The starting design is an antibody Fv for which no convincing position on the target emerges. The target is a proline–tRNA ligase editing protein from unclassified Pelagibacteraceae, possibly a single domain of it. All structures and binding effects here are computed, not measured.

Target sequence: MSINSVTKHLSEIAPDLIVIEHEKETASAEEAAEVHGVYVGQIVKTMALVVEDPILVMIAGDMKLDNKKYKTTFNKKAKMLNPEDTMKITSHPVGGVCPFGLPEKLKIYADISLNDYEKVIPAAGSRNSSVIVDRARLISLLDAKIIDVSVKK

Starting Fv: VH: EVQLLESGPELVRLGASVKVSCKASGYTFTDSLIYWVKQSHGKSLEWIGYINPAIDFISYNQKFKGKATLTVDKSSSTAFMHLNSLTSEDSAVYYCARRFITLSDDDGMQYWGQGTSVTVSS VL: DIVMTQAAPSVPVTPGESVSISCRSSKSVLKISGHYKLYWFLQRPGQSPQLLIYRSSNRASGVPDRFSGSGSGTAFTLRISKVEAEDVGVYYCMQRSDLSVTFGGGTKLDVK

Computed backbone of the complex, before any changes:
Amino acid sequence: MSINSVTKHLSEIAPDLIVIEHEKETASAEEAAEVHGVYVGQIVKTMALVVEDPILVMIAGDMKLDNKKYKTTFNKKAKMLNPEDTMKITSHPVGGVCPFGLPEKLKIYADISLNDYEKVIPAAGSRNSSVIVDRARLISLLDAKIIDVSVKK
Amino acid sequence: EVQLLESGPELVRLGASVKVSCKASGYTFTDSLIYWVKQSHGKSLEWIGYINPAIDFISYNQKFKGKATLTVDKSSSTAFMHLNSLTSEDSAVYYCARRFITLSDDDGMQYWGQGTSVTVSS
Amino acid sequence: DIVMTQAAPSVPVTPGESVSISCRSSKSVLKISGHYKLYWFLQRPGQSPQLLIYRSSNRASGVPDRFSGSGSGTAFTLRISKVEAEDVGVYYCMQRSDLSVTFGGGTKLDVK
């Protein structure tokens, strides 16, 4: 279901981007990095949060959300969507959230931590799928706004 | 069938360089990492580095940084290892090996090249 | 830097007997997923290494069931029951729990 919506969306906006399915789930950014043989910072974590409405924030896999920076940026305390609402709003399970294939348009933000690498690897709608994409292209395709809301883990 | 075919034996002079090739067949080249391993005569296996052809990511053993350079040519499904400034300590058999990008049964290095003998003479 | 140690450089064995080969890592090779990134290889004379065991305890395809792997933490064992003459060679453990890879020094199985 979620992979199908991501595949459909990518076929419309970037048909050369291929969803890669893995035989087993990757439960963490560290495991995903090991599978691909890359730095953890090249893995993209997409978090579903609420400001007024649901938003998506992308950060590098070796970073964590900083509550103080987030509050400065959004004038709100960071609040994660629960797993049930994450699925309803994004059509993606927790651990597989990505900004493609959404049932409704959301505001999408990219943390500056993604700037450390030319290529990045977001999830693609499931815990066992991913897309390899140029960072600049990812930001451009999503019309993502650049923010600074993370710190090193 | 998955195969890794390495280039043939090399006899090279001290201080020269050599480029070893590893041609992959029987699978989609970008679905796997290519590892390079050194084995001096009568010695253990020593990891040199690996390359992820899908994103041109390279991890080197620190010992081989500056000595070895790993590249790929995706159009020919071929991985290369370049060794510079050769000394007698570089005389060894060099293997390439494939690791599938997965957590499945093939996450080990099941497929190896036949090995390339490099002999450095004065 | 994870050092892999195989304390016995050689183990003599008579065909039909069982043997165990030990490997220790200087740090844990356990990943968050619950998998030990620990692998065993056999290199027969004049041949490339052959994968025997992946992720500590799983036999690779085509490997006879007389080979088994076990271990946890930092201590790992390859067991060969009913050794056959074709099992002669050098056995290596390997870890790849991060972006780097290290091999043990090898254990030669000397089949009499």

Numbering runs sequentially along each chain. Binder residues are marked VH or VL, and unmarked residues are the target's. The template is the best design so far.

The first step is VH S104V in CDR-H3, where the serine has no defined contacts yet. With it installed, the Fv is predicted to be a far superior binder, and it becomes the template. VH Val104 makes a backbone hydrogen bond to Glu23 and rests against Lys24. Valine favors an extended backbone, which may help the loop align with this stretch.

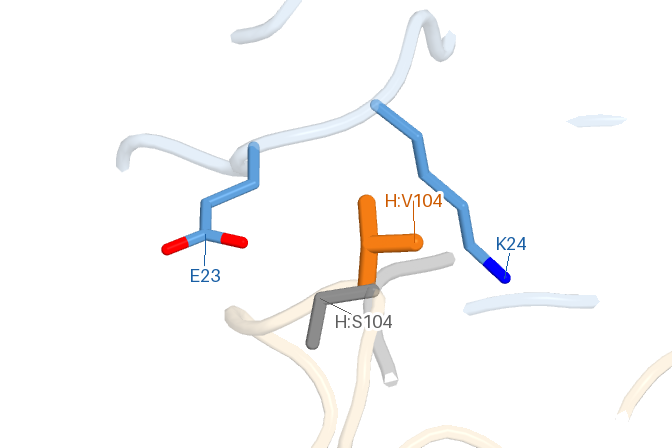
VH S104V beside Glu23 and Lys24, with the old side chain gray, the new one orange and target residues blue. In every panel, a dashed line is a polar contact in that particular model; a bond that most other predictions lack is treated as absent in the text.

The next step combines VH D56L and R99G with VL K37L and R96K. VH Asp56 grazes Lys119, VH Arg99 hydrogen-bonds to the backbone of Glu34 and Val35, and both VL residues form salt bridges with Glu34. The set is predicted to underperform the template badly. No reliable pose remains, perhaps because three partners of Glu34 change at once.

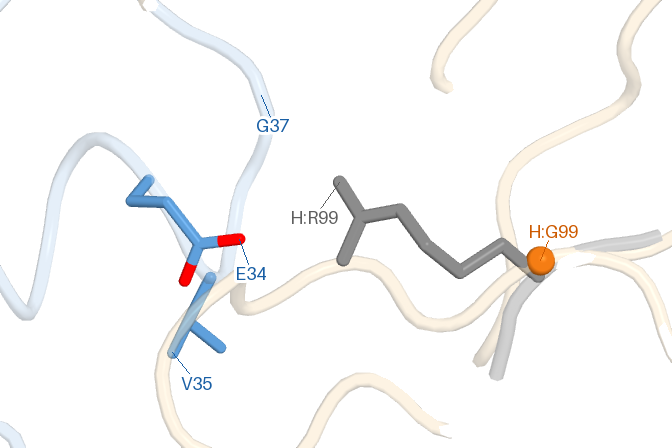
VH R99G overlaid on the template's pose, near Glu34, Val35 and Gly37.

VH I55L and T102V follow. VH Ile55, in CDR-H2, sits against Val38, Lys119, Ile121 and Ile132, while VH Thr102 pairs backbone to backbone with Glu23. The binder bearing both falls far short of the template in the prediction. Its placement becomes uncertain, suggesting that isoleucine's branching, threonine's hydroxyl or both matter.

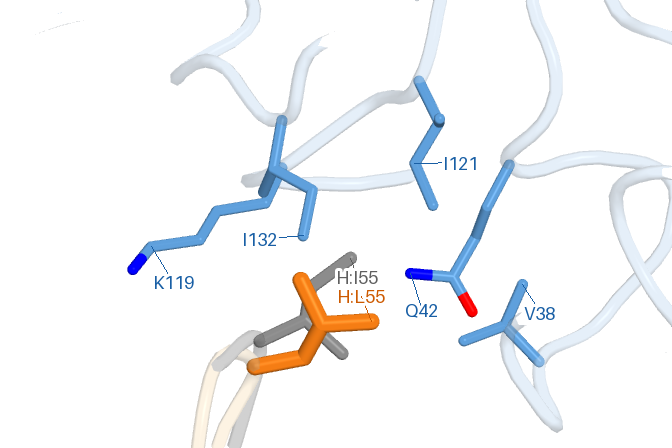
VH I55L overlaid on the template's pose, among Val38, Lys119, Ile121 and Ile132.

VH F57N and R99K replace a ring lying across Gly37, Val38 and Tyr39 and the arginine bonded to the Glu34–Val35 backbone. Predicted binding trails the template's by a wide margin. The Fv has no clear pose. Asparagine offers little nonpolar surface, and lysine may not reproduce arginine's spread of hydrogen bonds.

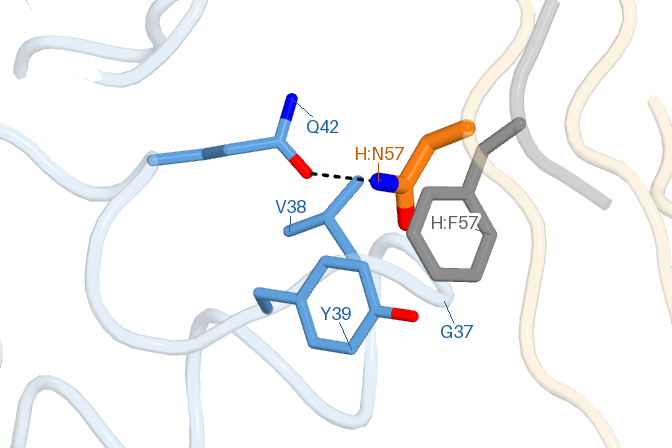
VH F57N with Gly37, Val38, Tyr39 and Gln42.

VH P53V comes with VL K37L. The proline has no steady contact, while the CDR-L1 lysine pairs with Glu34 but lies near the like-charged Lys24. Predicted binding moves sharply upward, and both mutations enter the template. VL Leu37 still touches Glu34, and VH Val53 stays off the target. VH Leu33 now reaches His36 and VH Ile101 reaches Ile20 and His22, though VH Ile55 leaves Val38. Less charge repulsion or a reshaped CDR-H2 could be responsible.

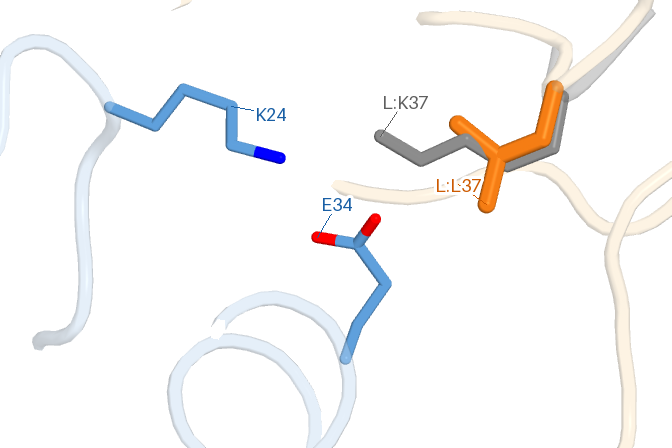
VL K37L with Lys24 and Glu34.

VH N52S shortens a CDR-H2 residue that hydrogen-bonds to the His36 backbone. Once it is made, the Fv is expected to grip much more loosely than the template. Serine keeps the bond and VH Ile55 regains Val38, so the contacts do not explain the drop.

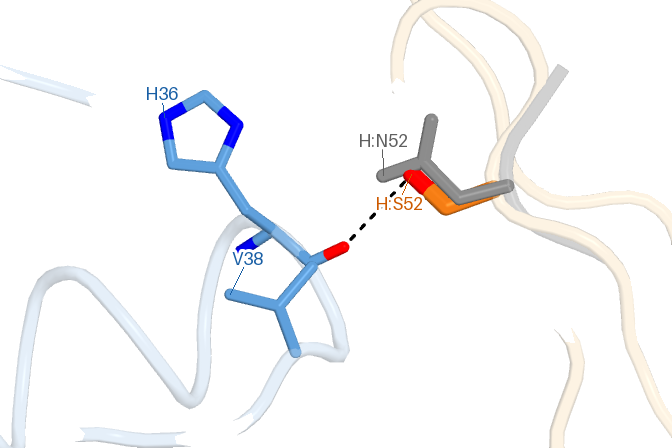
VH N52S with His36 and Val38.

VH V104P and D107T alter the valine that contacts Glu23 and Lys24 and an aspartate that pairs with Lys24 near Glu34. With these installed, the Fv is predicted to be a far inferior binder. Proline only brushes Glu23, and threonine makes no lasting contact. VH Thr102 loses its backbone bond, and VH Ile101 slips off Ile20 and His22. Proline's missing amide hydrogen and the lost charge may both loosen CDR-H3.

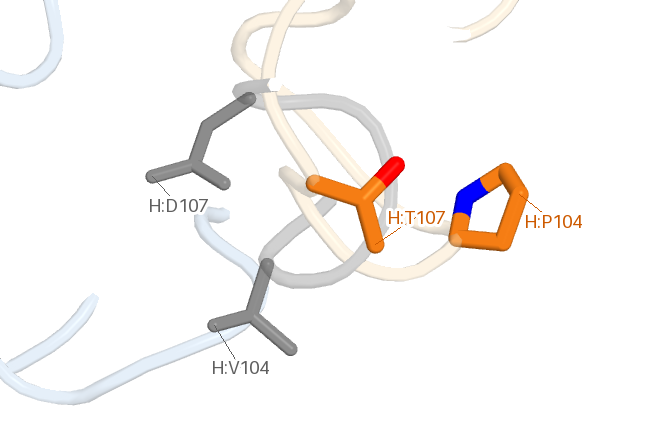
VH V104P and D107T, with the template overlaid on the variant's pose and no target residue close enough to draw.

The following step makes VH I55Y and L103M with VL R55Q and L99Y. VH Ile55 contacts Lys119, Ile121 and Ile132, and VH Leu103 contacts Glu23. VL Arg55 skims Lys24, and VL Leu99 covers Gly37 through Tyr39. The set is computed to underperform the template heavily. No dependable pose is found, possibly because the tyrosines crowd sites that fit aliphatic side chains.

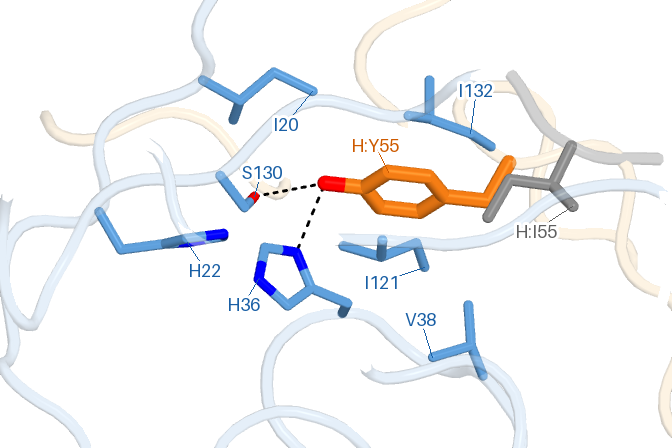
VH I55Y with target residues including His36, Val38, Ile121 and Ile132.

Next are VH N52F, I101V and V104I with VL S33I. VH Asn52 bonds to His36, VH Ile101 lies against Ile20, His22 and Val35, VH Val104 meets Glu23 and Lys24, and VL Ser33 bonds to Glu31. The binder bearing them does far worse than the template in the model. Its position is unresolved. Losing two hydrogen-bonding side chains is one plausible cause.

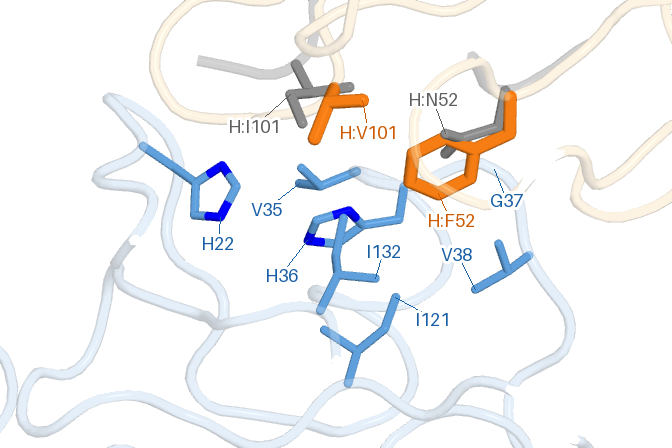
VH I101V and N52F overlaid on the template's pose, near His22, Val35, His36 and Val38.

VH L33W and F57P change the CDR-H1 leucine touching His36 and the ring over Gly37 through Tyr39. Modelled binding lags far behind the template's. The Fv finds no settled position. Tryptophan may be too bulky, while proline removes the ring's broad contact and constrains the backbone.

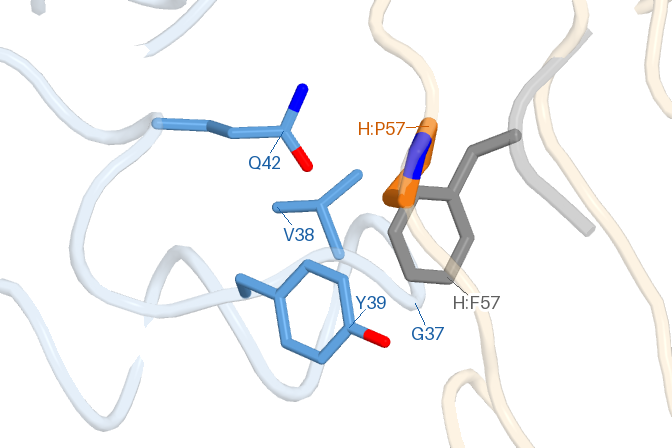
VH F57P with Gly37, Val38, Tyr39 and Gln42.

VH N52S returns alongside VH D107F, changing the residues that bond to His36 and pair with Lys24. Predicted binding moves steeply downward. Serine now hardly reaches His36, phenylalanine finds no steady partner, and VH Leu33 and VH Ile101 lose contacts. The missing salt bridge may contribute, but N52S alone already carries a large penalty.

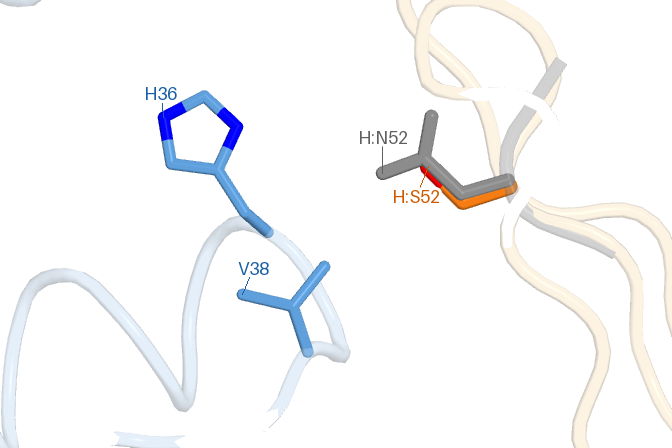
VH N52S with His36 and Val38.

VH Y50F is paired with VL L99I. The tyrosine touches Gly37 and hydrogen-bonds to its backbone, and the leucine covers Gly37 through Tyr39. Once both are made, the expected grip is much looser than the template's. The pose is no longer trustworthy. Phenylalanine lacks the bonding hydroxyl, and isoleucine's different shape may compound the loss.

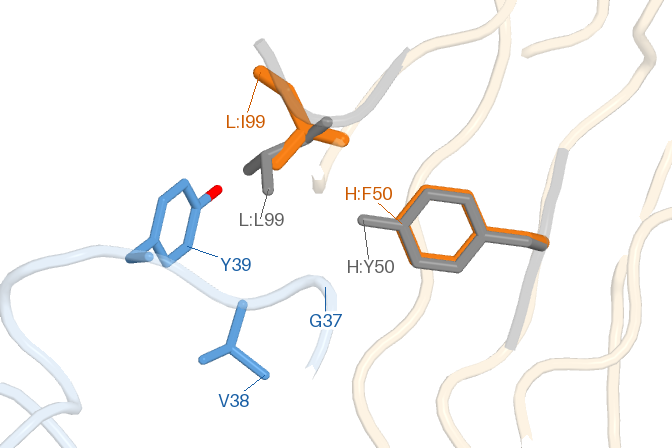
VL L99I and VH Y50F overlaid on the template's pose, by Gly37, Val38 and Tyr39.

VH T102S and VL L99Y change the threonine that touches Glu21 and bonds to Glu23, and again that CDR-L3 leucine. With them installed, the Fv is predicted to be a much poorer binder. No firm placement results. Serine may leave CDR-H3 more flexible, or tyrosine may fit poorly.

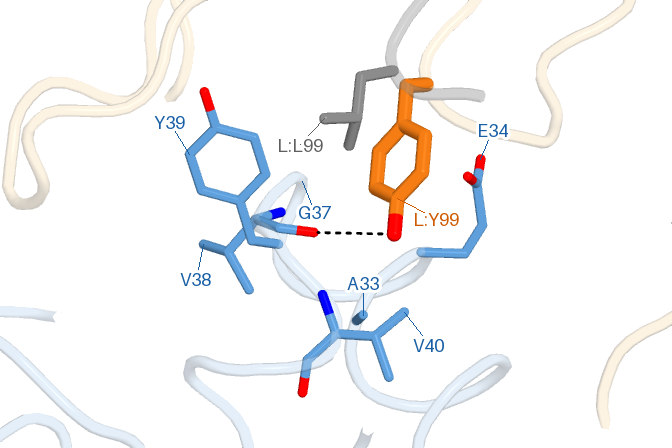
VL L99Y with target residues including Glu34, Gly37, Val38 and Tyr39.

Another step joins VH L33I, N52S and D106S with VL R96K. VH Leu33 and VH Asn52 contact His36, VH Asp106 has no steady partner, and VL Arg96 pairs with Glu34 close to Lys24. The set is predicted to outperform the template, and all four are kept. The His36 contacts and Glu34 salt bridge persist, and VL Lys96 avoids Lys24. VH Asp56 gains a salt bridge to Lys119, VH Ile55 regains Val38 and VL Ser33 nestles against Glu31, though VH Ile101 leaves His22's side. Since N52S fares badly alone, its effect probably depends on the accompanying mutations.

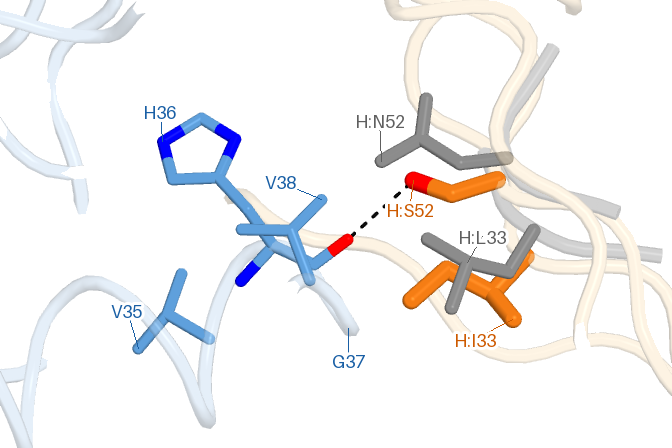
VH L33I and N52S with Val35, His36, Gly37 and Val38.

This design is the best overall, with a confidently modelled interface and far better predicted binding than the start. It carries VH L33I, N52S, P53V, S104V and D106S, and VL K37L and R96K.

Final Fv: VH: EVQLLESGPELVRLGASVKVSCKASGYTFTDSIIYWVKQSHGKSLEWIGYISVAIDFISYNQKFKGKATLTVDKSSSTAFMHLNSLTSEDSAVYYCARRFITLVDSDGMQYWGQGTSVTVSS VL: DIVMTQAAPSVPVTPGESVSISCRSSKSVLKISGHYLLYWFLQRPGQSPQLLIYRSSNRASGVPDRFSGSGSGTAFTLRISKVEAEDVGVYYCMQKSDLSVTFGGGTKLDVK

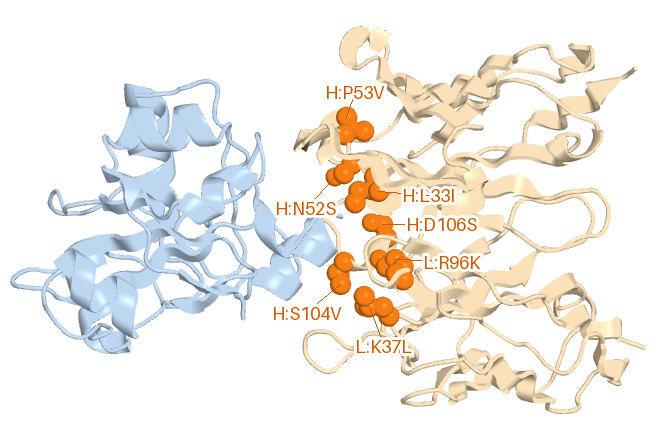
The final complex, with the target pale blue, the binder pale orange and side chains that differ from the start as orange spheres.

The predictions favor a binder that lays CDR-H3 along Ile20 through Lys24, with backbone bonds from VH Ile101, VH Thr102 and VH Val104, and VH Asp107 answering Lys24's charge. The backbone from Glu34 to Gly37 takes hydrogen bonds from VH Arg99, VH Tyr50 and a small polar residue at VH 52. Nonpolar side chains cover the adjoining surface: VH Ile33 on His36, VH Phe57 and VL Leu99 on Val38 and Tyr39, and VH Ile55 on Val38, Ile121 and Ile132. Glu34 suits a cation at VL 96 with leucine at VL 37, Glu31 suits the hydroxyl of VL Ser33, and Lys119 pairs with VH Asp56.

The predictions argue against proline at VH 57 or VH 104, aromatic replacements at VH 33, VH 52, VH 55 or VL 99, stripping polar anchors, and crowding Lys24 with positive charge. These warnings come from combined mutations, so each is tentative for any single position.